# Minibinder design review: ECF RNA polymerase sigma factor SigW from Paenibacillus

SigW target sequence: MEYLKQMVAVNEASTVLSDLMESFGQDVWNYAFFLTKRKDAADDISQDVFLRAFKHWNDFQGRSSVKTWLFTITRNLSLNYLKSPFMTRVSLTGWITSKQTEPSAETEFMDAAAVSQIWKYVMELPPKYREVLILESHYQLPRKEMAELLGISEGTIKSRLHRARARMEKMLKGEDVQ

Starting minibinder: MTQIEEFLDFFEELVRRNPEEFGEAGEEQLAALLELNADGKATWEDLFRYVATLPEAEQKLFIKSAFDFLMSRQ

In silico complex, binder last:
């Protein structure tokens, strides 16, 4: 906590950027991967996140944690990637998807997380349920910060968490999930 | 070797192997970064302060390279 407070107090990205990359680089990459389900997209997005952090560090007001601020950038870039214009559809979706979406790449990430079966079920959830579950259970963001990040009410987060947990419970018991 | 020296070796290799992405501007950036570390005392802050003065495309290439280097060492 004291370390993070010290980072927030610094107004120049040049002073903190390597520390941000080392402290949050993997979390940012993993979140981009959870949103896009593609290794190549997670690579590109995580690099762009830190470029944006470099350029906009002195706009960060410390109203949220540094992690939540970086996740906001990550989410915005990931959603834009999923809605990419024609050039991205031709070069990234057709070209990279055929080479980079092989099951082995996703399996390698899941095995590195050391809880591969649970992560397989999490990745099968609808995106809106997967996102709230991951943000609360894995990243342990406070619900107020989740609400700001997702642009929804805390009540909606509570409802989505309920639905996400119910779906996970059914999958763990071998029941069909609707 | 210091982490900065290791990074600069990594960056030099990237510039050499990717002339179409880096070009002459990449070679100039490499030369400036090597000069910043001429006494072996440069820090990441020193490098990022210099990079902040460059056009965005060059900033992106540097930050991509720094990120890849730092993640590969974890």
């Amino acid at each position: 906590m004291e370390y993070l407070k010290q980072m927030v107090a610094v107004n120049e990205a040049s002073t903190v950027l390597s520390d941000l990359m080392e402290s949050f680089g993997q979390d940012v990459w993993n979140y981009a991967f959870f949103l896009t389900k593609r290794k190549d997209a997670a690579d590109d997005i995580s690099q762009d996140v830190f470029l944006r952090a470099f350029k906009h560090w002195n706009d960060f007001q410390g109203r949220s944690s540094v992690k939540t601020w970086l996740f906001t950038i990550t989410r915005n870039l990931s959603l834009n990637y999923l809605k990419s214009p024609f050039m991205t559809r031709v070069s990234l979706t057709g070209w990279i998807t055929s080479k980079q979406t092989e099951p082995s790449a996703e399996t390698e990430f899941m095995d590195a997380a050391a809880v591969s079966q649970i992560w397989k079920y999490v990745m099968e959830l609808p995106p809106k349920y997967r996102e709230v579950l991951i943000l609360e259970s894995h990243y342990q963001l406070p619900r107020k910060e989740m609400a700001e990040l997702l642009g929804i009410s805390e009540g909606t987060i509570k409802s989505r968490l309920h639905r996400a947990r119910a779906r996970m419970e059914k999958m763990l018991k071998g029941e069909d999930v609707q | 070797m210091t982490q900065i020296e290791e990074f600069l070796d990594f960056f030099e290799e990237l510039v050499r192997r990717n002339p179409e992405e880096f070009g002459e501007a990449g070679e100039e950036q490499l030369a400036a970064l090597l000069e910043l570390n001429a006494d072996g005392k440069a820090t990441w802050e020193d490098l990022f302060r210099y990079v902040a003065t460059l056009p965005e495309a060059e900033q992106k290439l540097f930050i991509k390279s720094a990120f890849d280097f730092l993640m590969s060492r974890q």

All structures and changes in binding described here come from computation, not measurement.

1. F67D with M71I ranks far below the starting design, which is kept. Binder Phe67, on helix 4, lies against target Met21, Gly25, Ser46, Gln47 and Phe50, while binder Met71 covers Gly25. The mutant has no reliable pose. A small, charged aspartate probably suits the ring's largely nonpolar site poorly, though the two swaps cannot be separated.

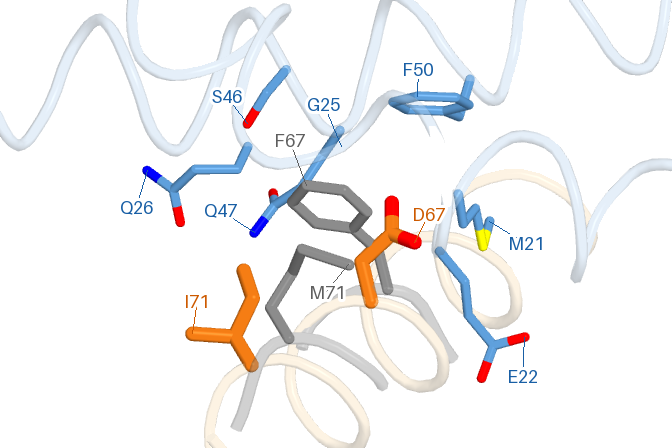
F67D and M71I overlaid on the earlier pose near target Met21, Gly25 and Phe50, with old side chains gray, new ones orange and target residues blue. The close-ups each come from a single predicted structure, whose polar contacts are dashed; the description keeps to bonds found in a majority of the models.

2. A52I with K64N is predicted to impair binding severely. In the starting design, Ala52 on helix 3 touches target Phe54, and Lys64 on helix 4 rests against target Gln47. Isoleucine may crowd the first site and asparagine may fall short of the second, but the modelled complex is too uncertain to tell.

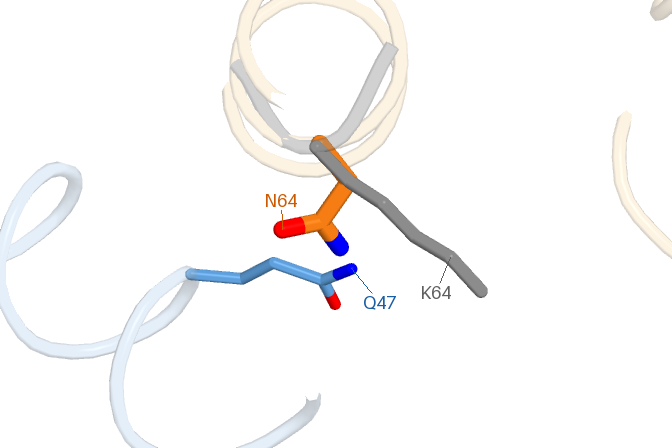
K64N overlaid on the earlier pose beside target Gln47.

3. With E6R and F48Y, predicted affinity is much lower. Binder position 6, on helix 1, makes no consistent target contact as either residue. Phe48, on helix 3, meets target Ser14, Leu17, Ser18 and Phe54. Tyrosine gains a hydrogen bond to Ser18 but loses Phe54, suggesting that even an added hydroxyl can disturb the ring's fit.

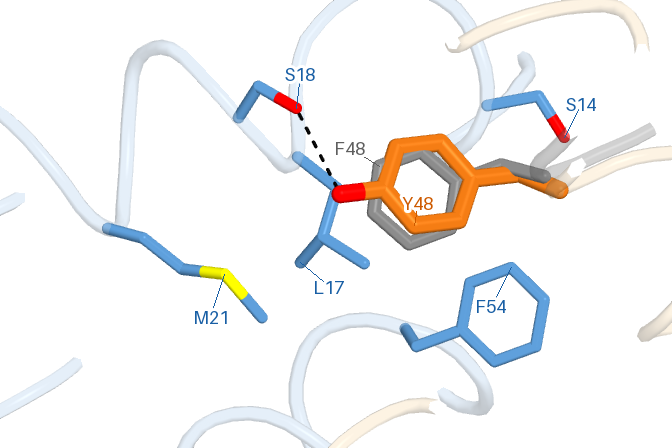
F48Y among target Ser14, Leu17, Ser18, Met21 and Phe54.

4. The I63V, F67E mutant scores far below the starting design. Binder Ile63, on helix 4, normally fills a hydrophobic patch of target Phe50, Leu51 and Phe54. Valine offers less surface there, and glutamate again replaces the neighboring ring with a charge. Both could weaken the packing, and no dependable pose emerges.

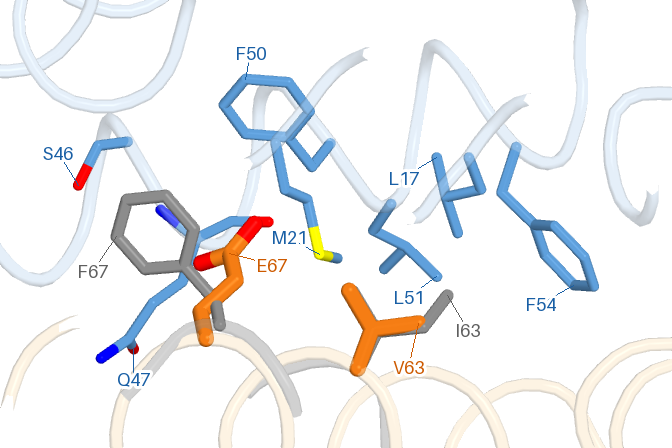
I63V and F67E overlaid on the earlier pose near target Met21, Phe50, Leu51 and Phe54.

5. E45D and D68W together rank much lower. Binder Glu45, on helix 3, touches target Ser14 and Thr15 and hydrogen-bonds to Thr15. The shorter aspartate trades these contacts for a hydrogen bond to Ser14 and stays near the like charge of target Glu12. On helix 4, Trp68 gives up Asp68's hydrogen bond to target Gln47 and touches Thr101. Packing also shifts elsewhere, but the gains apparently do not offset the losses.

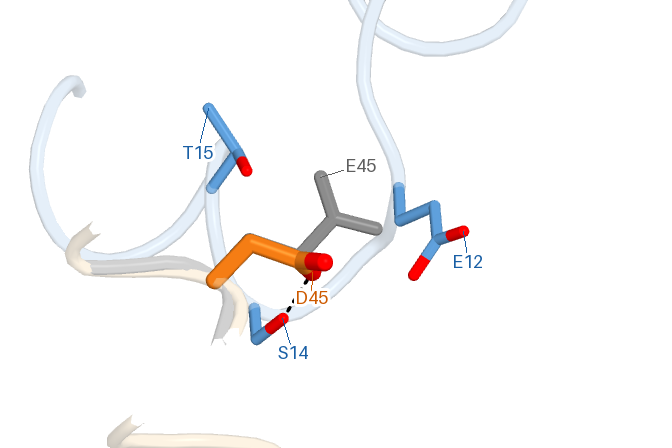
E45D near target Glu12, Ser14 and Thr15, with the old binder overlaid on the new pose.

6. Predicted binding falls sharply with R49A and K64R. Alanine cannot keep the salt bridge from binder Arg49, on helix 3, to target Glu12. Arg64 preserves the charge beside target Gln47 but has a bulkier tip. Without a trustworthy pose, the cause remains open.

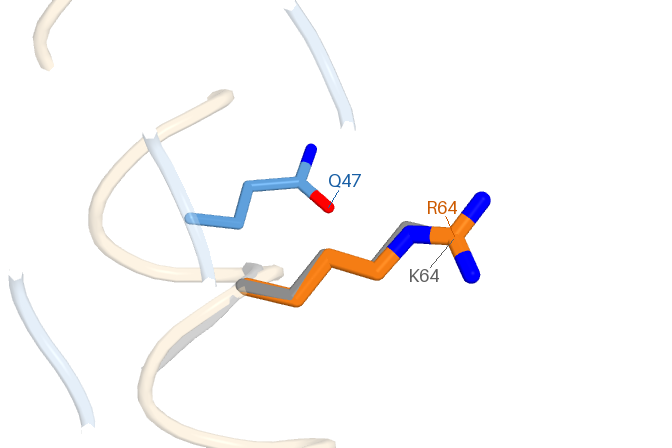
K64R overlaid on the earlier pose beside target Gln47.

7. K60Y with F67W scores well below the starting design. On helix 4, Tyr60 still touches target Leu51 but loses Lys60's salt bridge to target Asp48. Trp67 retains all of the phenylalanine's partners and adds target Trp29, while binder Gln59 reaches Phe54. The lost charge pair or the larger ring may outweigh this extra contact.

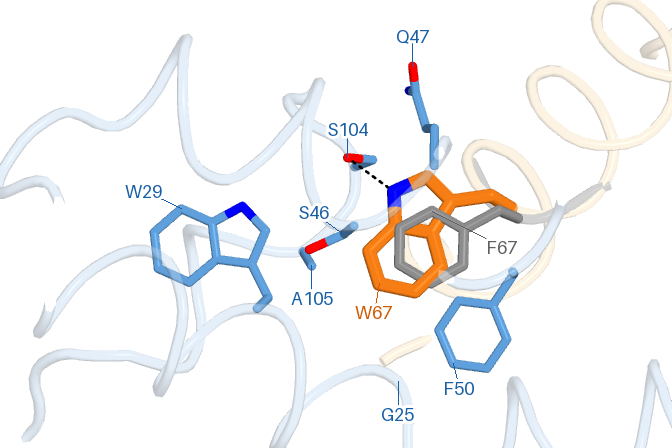
F67W near target Gly25, Trp29, Ser46, Gln47 and Phe50, with the old binder overlaid on the new pose.

8. E45R with L70Y is predicted to impair binding greatly. Arginine might be expected to complement target Glu12, but it replaces a residue that hydrogen-bonds to Thr15. Binder Leu70, on helix 4, sits on target Ser18, Met21 and Glu22, where tyrosine adds both bulk and a hydroxyl. The pose is too uncertain to assign the loss.

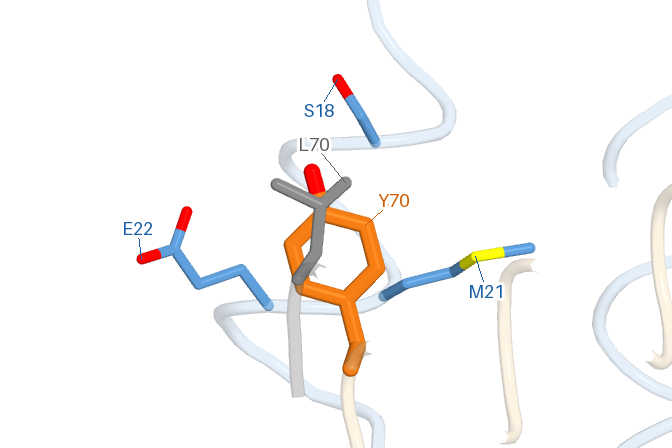
L70Y beside target Ser18, Met21 and Glu22.

9. Pairing E45R with F48W also ranks far lower. Binder Arg45 only packs against target Thr15, losing the hydrogen bond and Ser14 without forming a salt bridge to Glu12. Binder Trp48 keeps target Ser14, Leu17 and Phe54 but exchanges Ser18 for Met21. Both sites may be sensitive to side-chain shape.

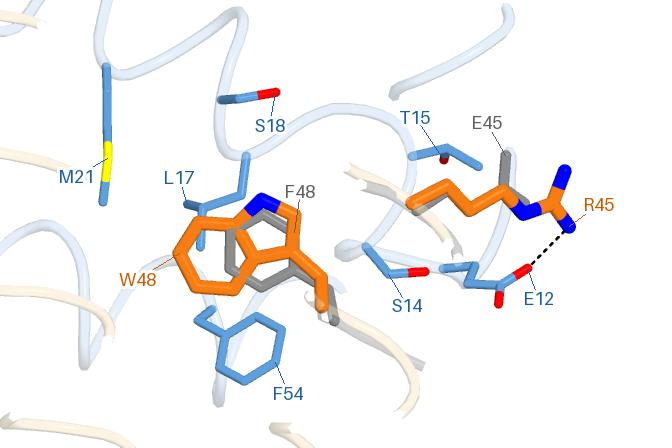
E45R and F48W near target Glu12, Ser14, Thr15, Leu17, Met21 and Phe54.

10. For F48L with F67Q, predicted affinity is far lower, and the starting design remains the best design so far. The mutant removes both binder rings that span broad target patches, and it has no well-defined placement. Smaller leucine and polar glutamine probably cannot supply the same packing.

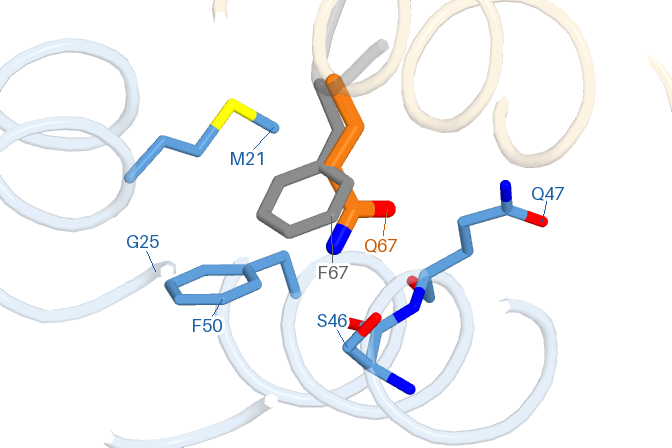
F67Q overlaid on the earlier pose near target Met21, Gly25, Ser46, Gln47 and Phe50.

11. Q3R with K64H is predicted to improve binding and becomes the best design so far. On helix 1, Gln3 only grazes target Glu22, whereas Arg3 forms a salt bridge with it. Binder His64 keeps the packing against target Gln47 and adds a hydrogen bond to Asp48, and binder Gln59 gains contact with Phe54. Each swap gives an acidic target residue a partner, so either or both may help.

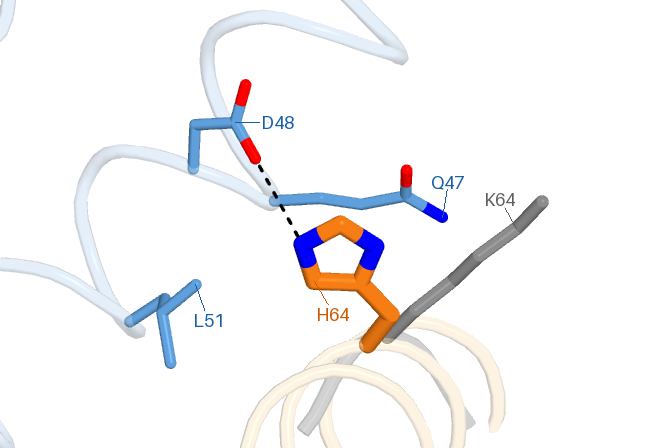
K64H beside target Gln47, Asp48 and Leu51.

12. L70Q and Q74Y, added to mutant 11, rank much lower and are dropped. Binder Gln70 hydrogen-bonds to target Ser18 and still touches Met21, but leaves Glu22. At the binder's C-terminus, Tyr74 loses Gln74's hydrogen bond to the Glu22 backbone and merely brushes target Ser104 and Glu108. Arg3's salt bridge disappears too, so reduced contact around Glu22 is a plausible cause.

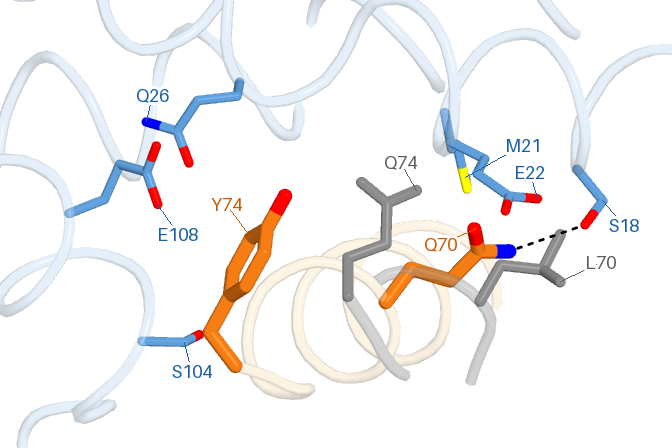
L70Q and Q74Y with target Ser18, Met21, Glu22, Ser104 and Glu108.

13. H64L with F67Y scores far below mutant 11, which is retained. Binder Leu64 packs against target Gln47, Leu92 and Trp95 but cannot hydrogen-bond to Asp48. Tyr67 gains a hydrogen bond to target Ser46 and loses Gly25. Binder Asp68 and Gln74 also lose their hydrogen bonds, suggesting that helix 4 sits less well.

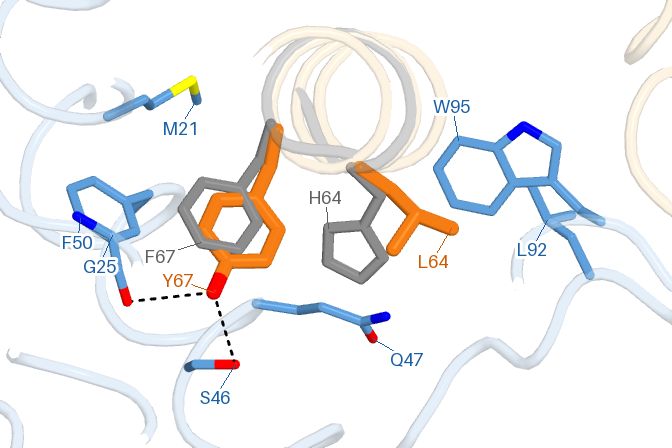
H64L and F67Y near target Ser46, Gln47, Leu92 and Trp95, with the old binder overlaid on the new pose.

14. F67Y with L70F ranks higher than mutant 11 and is carried forward. Here binder Tyr67 keeps all the old ring's contacts and hydrogen-bonds to both target Ser46 and the Gly25 backbone. Phe70 covers target Ser18, Met21 and Glu22, as leucine did. Binder Phe48 and Ala66 now reach Met21, and Val51 reaches Phe54, suggesting a closer overall fit. The contrast with mutant 13 implies that Tyr67 does well only in the right setting, perhaps needing His64, Phe70 or both.

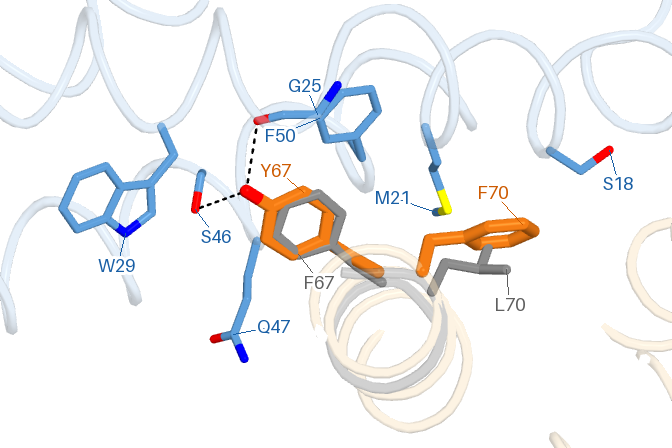
F67Y and L70F with target Ser18, Met21, Gly25, Ser46 and Phe50.

15. Predicted affinity is lower with R49E and K60R, so mutant 14 stays. Binder Glu49 loses the salt bridge to target Glu12 and hardly touches Ser14. Arg60 contacts only target Leu51, as Lys60 does by this stage, and binder Ile63 gains Met21. Placing another acid near Glu12 is the likelier cost.

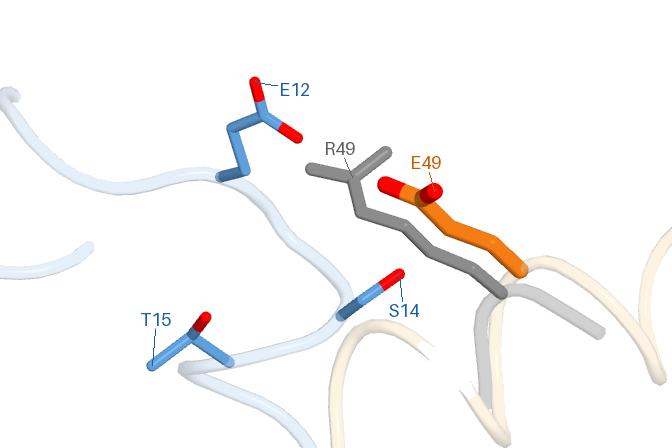
R49E near target Glu12, Ser14 and Thr15.

16. Q29M with K60R ranks about level with mutant 14 and is not adopted. Binder position 29, on helix 2, has no lasting target contact before or after. Arg60 keeps target Leu51 and forms a salt bridge to Asp48, and binder Ala52 touches Val10. Meanwhile, binder Glu45 and Arg49 both lose their interactions with target Glu12, one repulsive and one attractive. These changes may cancel, and the apparent tolerance of Arg60 points to R49E as the liability in mutant 15.

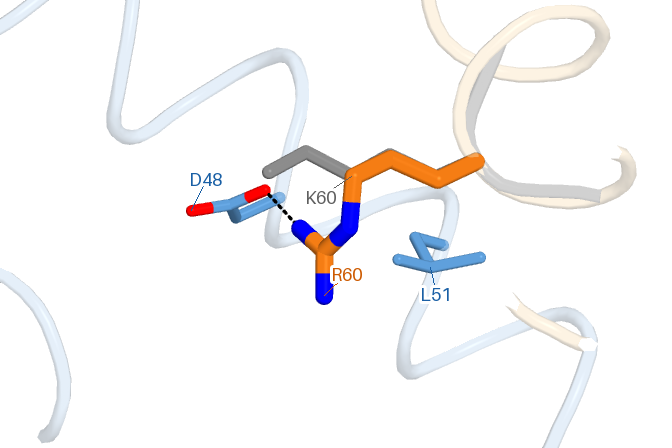
K60R beside target Asp48 and Leu51.

The best design overall is mutant 14, which carries Q3R, K64H, F67Y and L70F. It ranks above the starting design and has a confidently predicted interface.

Final minibinder: MTRIEEFLDFFEELVRRNPEEFGEAGEEQLAALLELNADGKATWEDLFRYVATLPEAEQKLFIHSAYDFFMSRQ

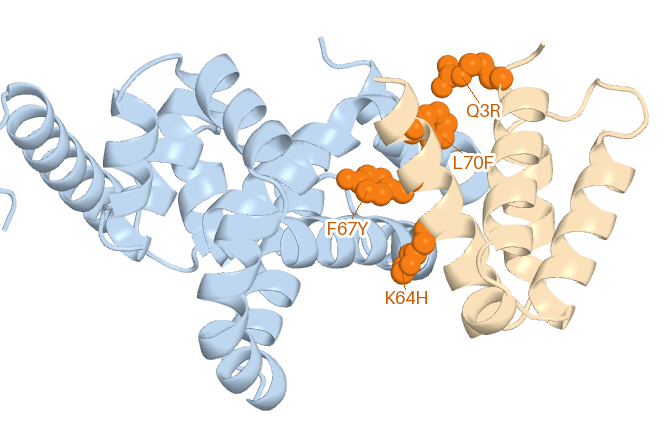
The whole final complex, with the target pale blue, the binder pale orange and side chains that differ from the start as orange spheres.

The predictions favor a binder whose helices 3 and 4 cover target Leu17, Met21, Phe50, Leu51 and Phe54 with well-fitted nonpolar side chains. That means phenylalanine at binder position 48, isoleucine at 63, and phenylalanine or leucine at 70. Position 67 suits a single aromatic ring, with tyrosine alongside His64 and Phe70 ranking highest and adding hydrogen bonds to target Gly25 and Ser46.

Around this core, the predictions favor polar partners: binder His64 and Asp68 for target Gln47 and Asp48, Glu45 for Thr15, Arg49 for Glu12, Glu56 for Lys55, and lysine or arginine at 60. Arg3 may help, although its salt bridge is not among the final design's contacts.

They disfavor acids, glutamine or tryptophan at binder position 67, tyrosine, tryptophan or leucine at 48, glutamine or tyrosine at 70, leucine, asparagine or arginine at 64, aspartate or arginine at 45, and an acid at 49. Every swap was tested in a pair, so these preferences for individual positions remain inferences.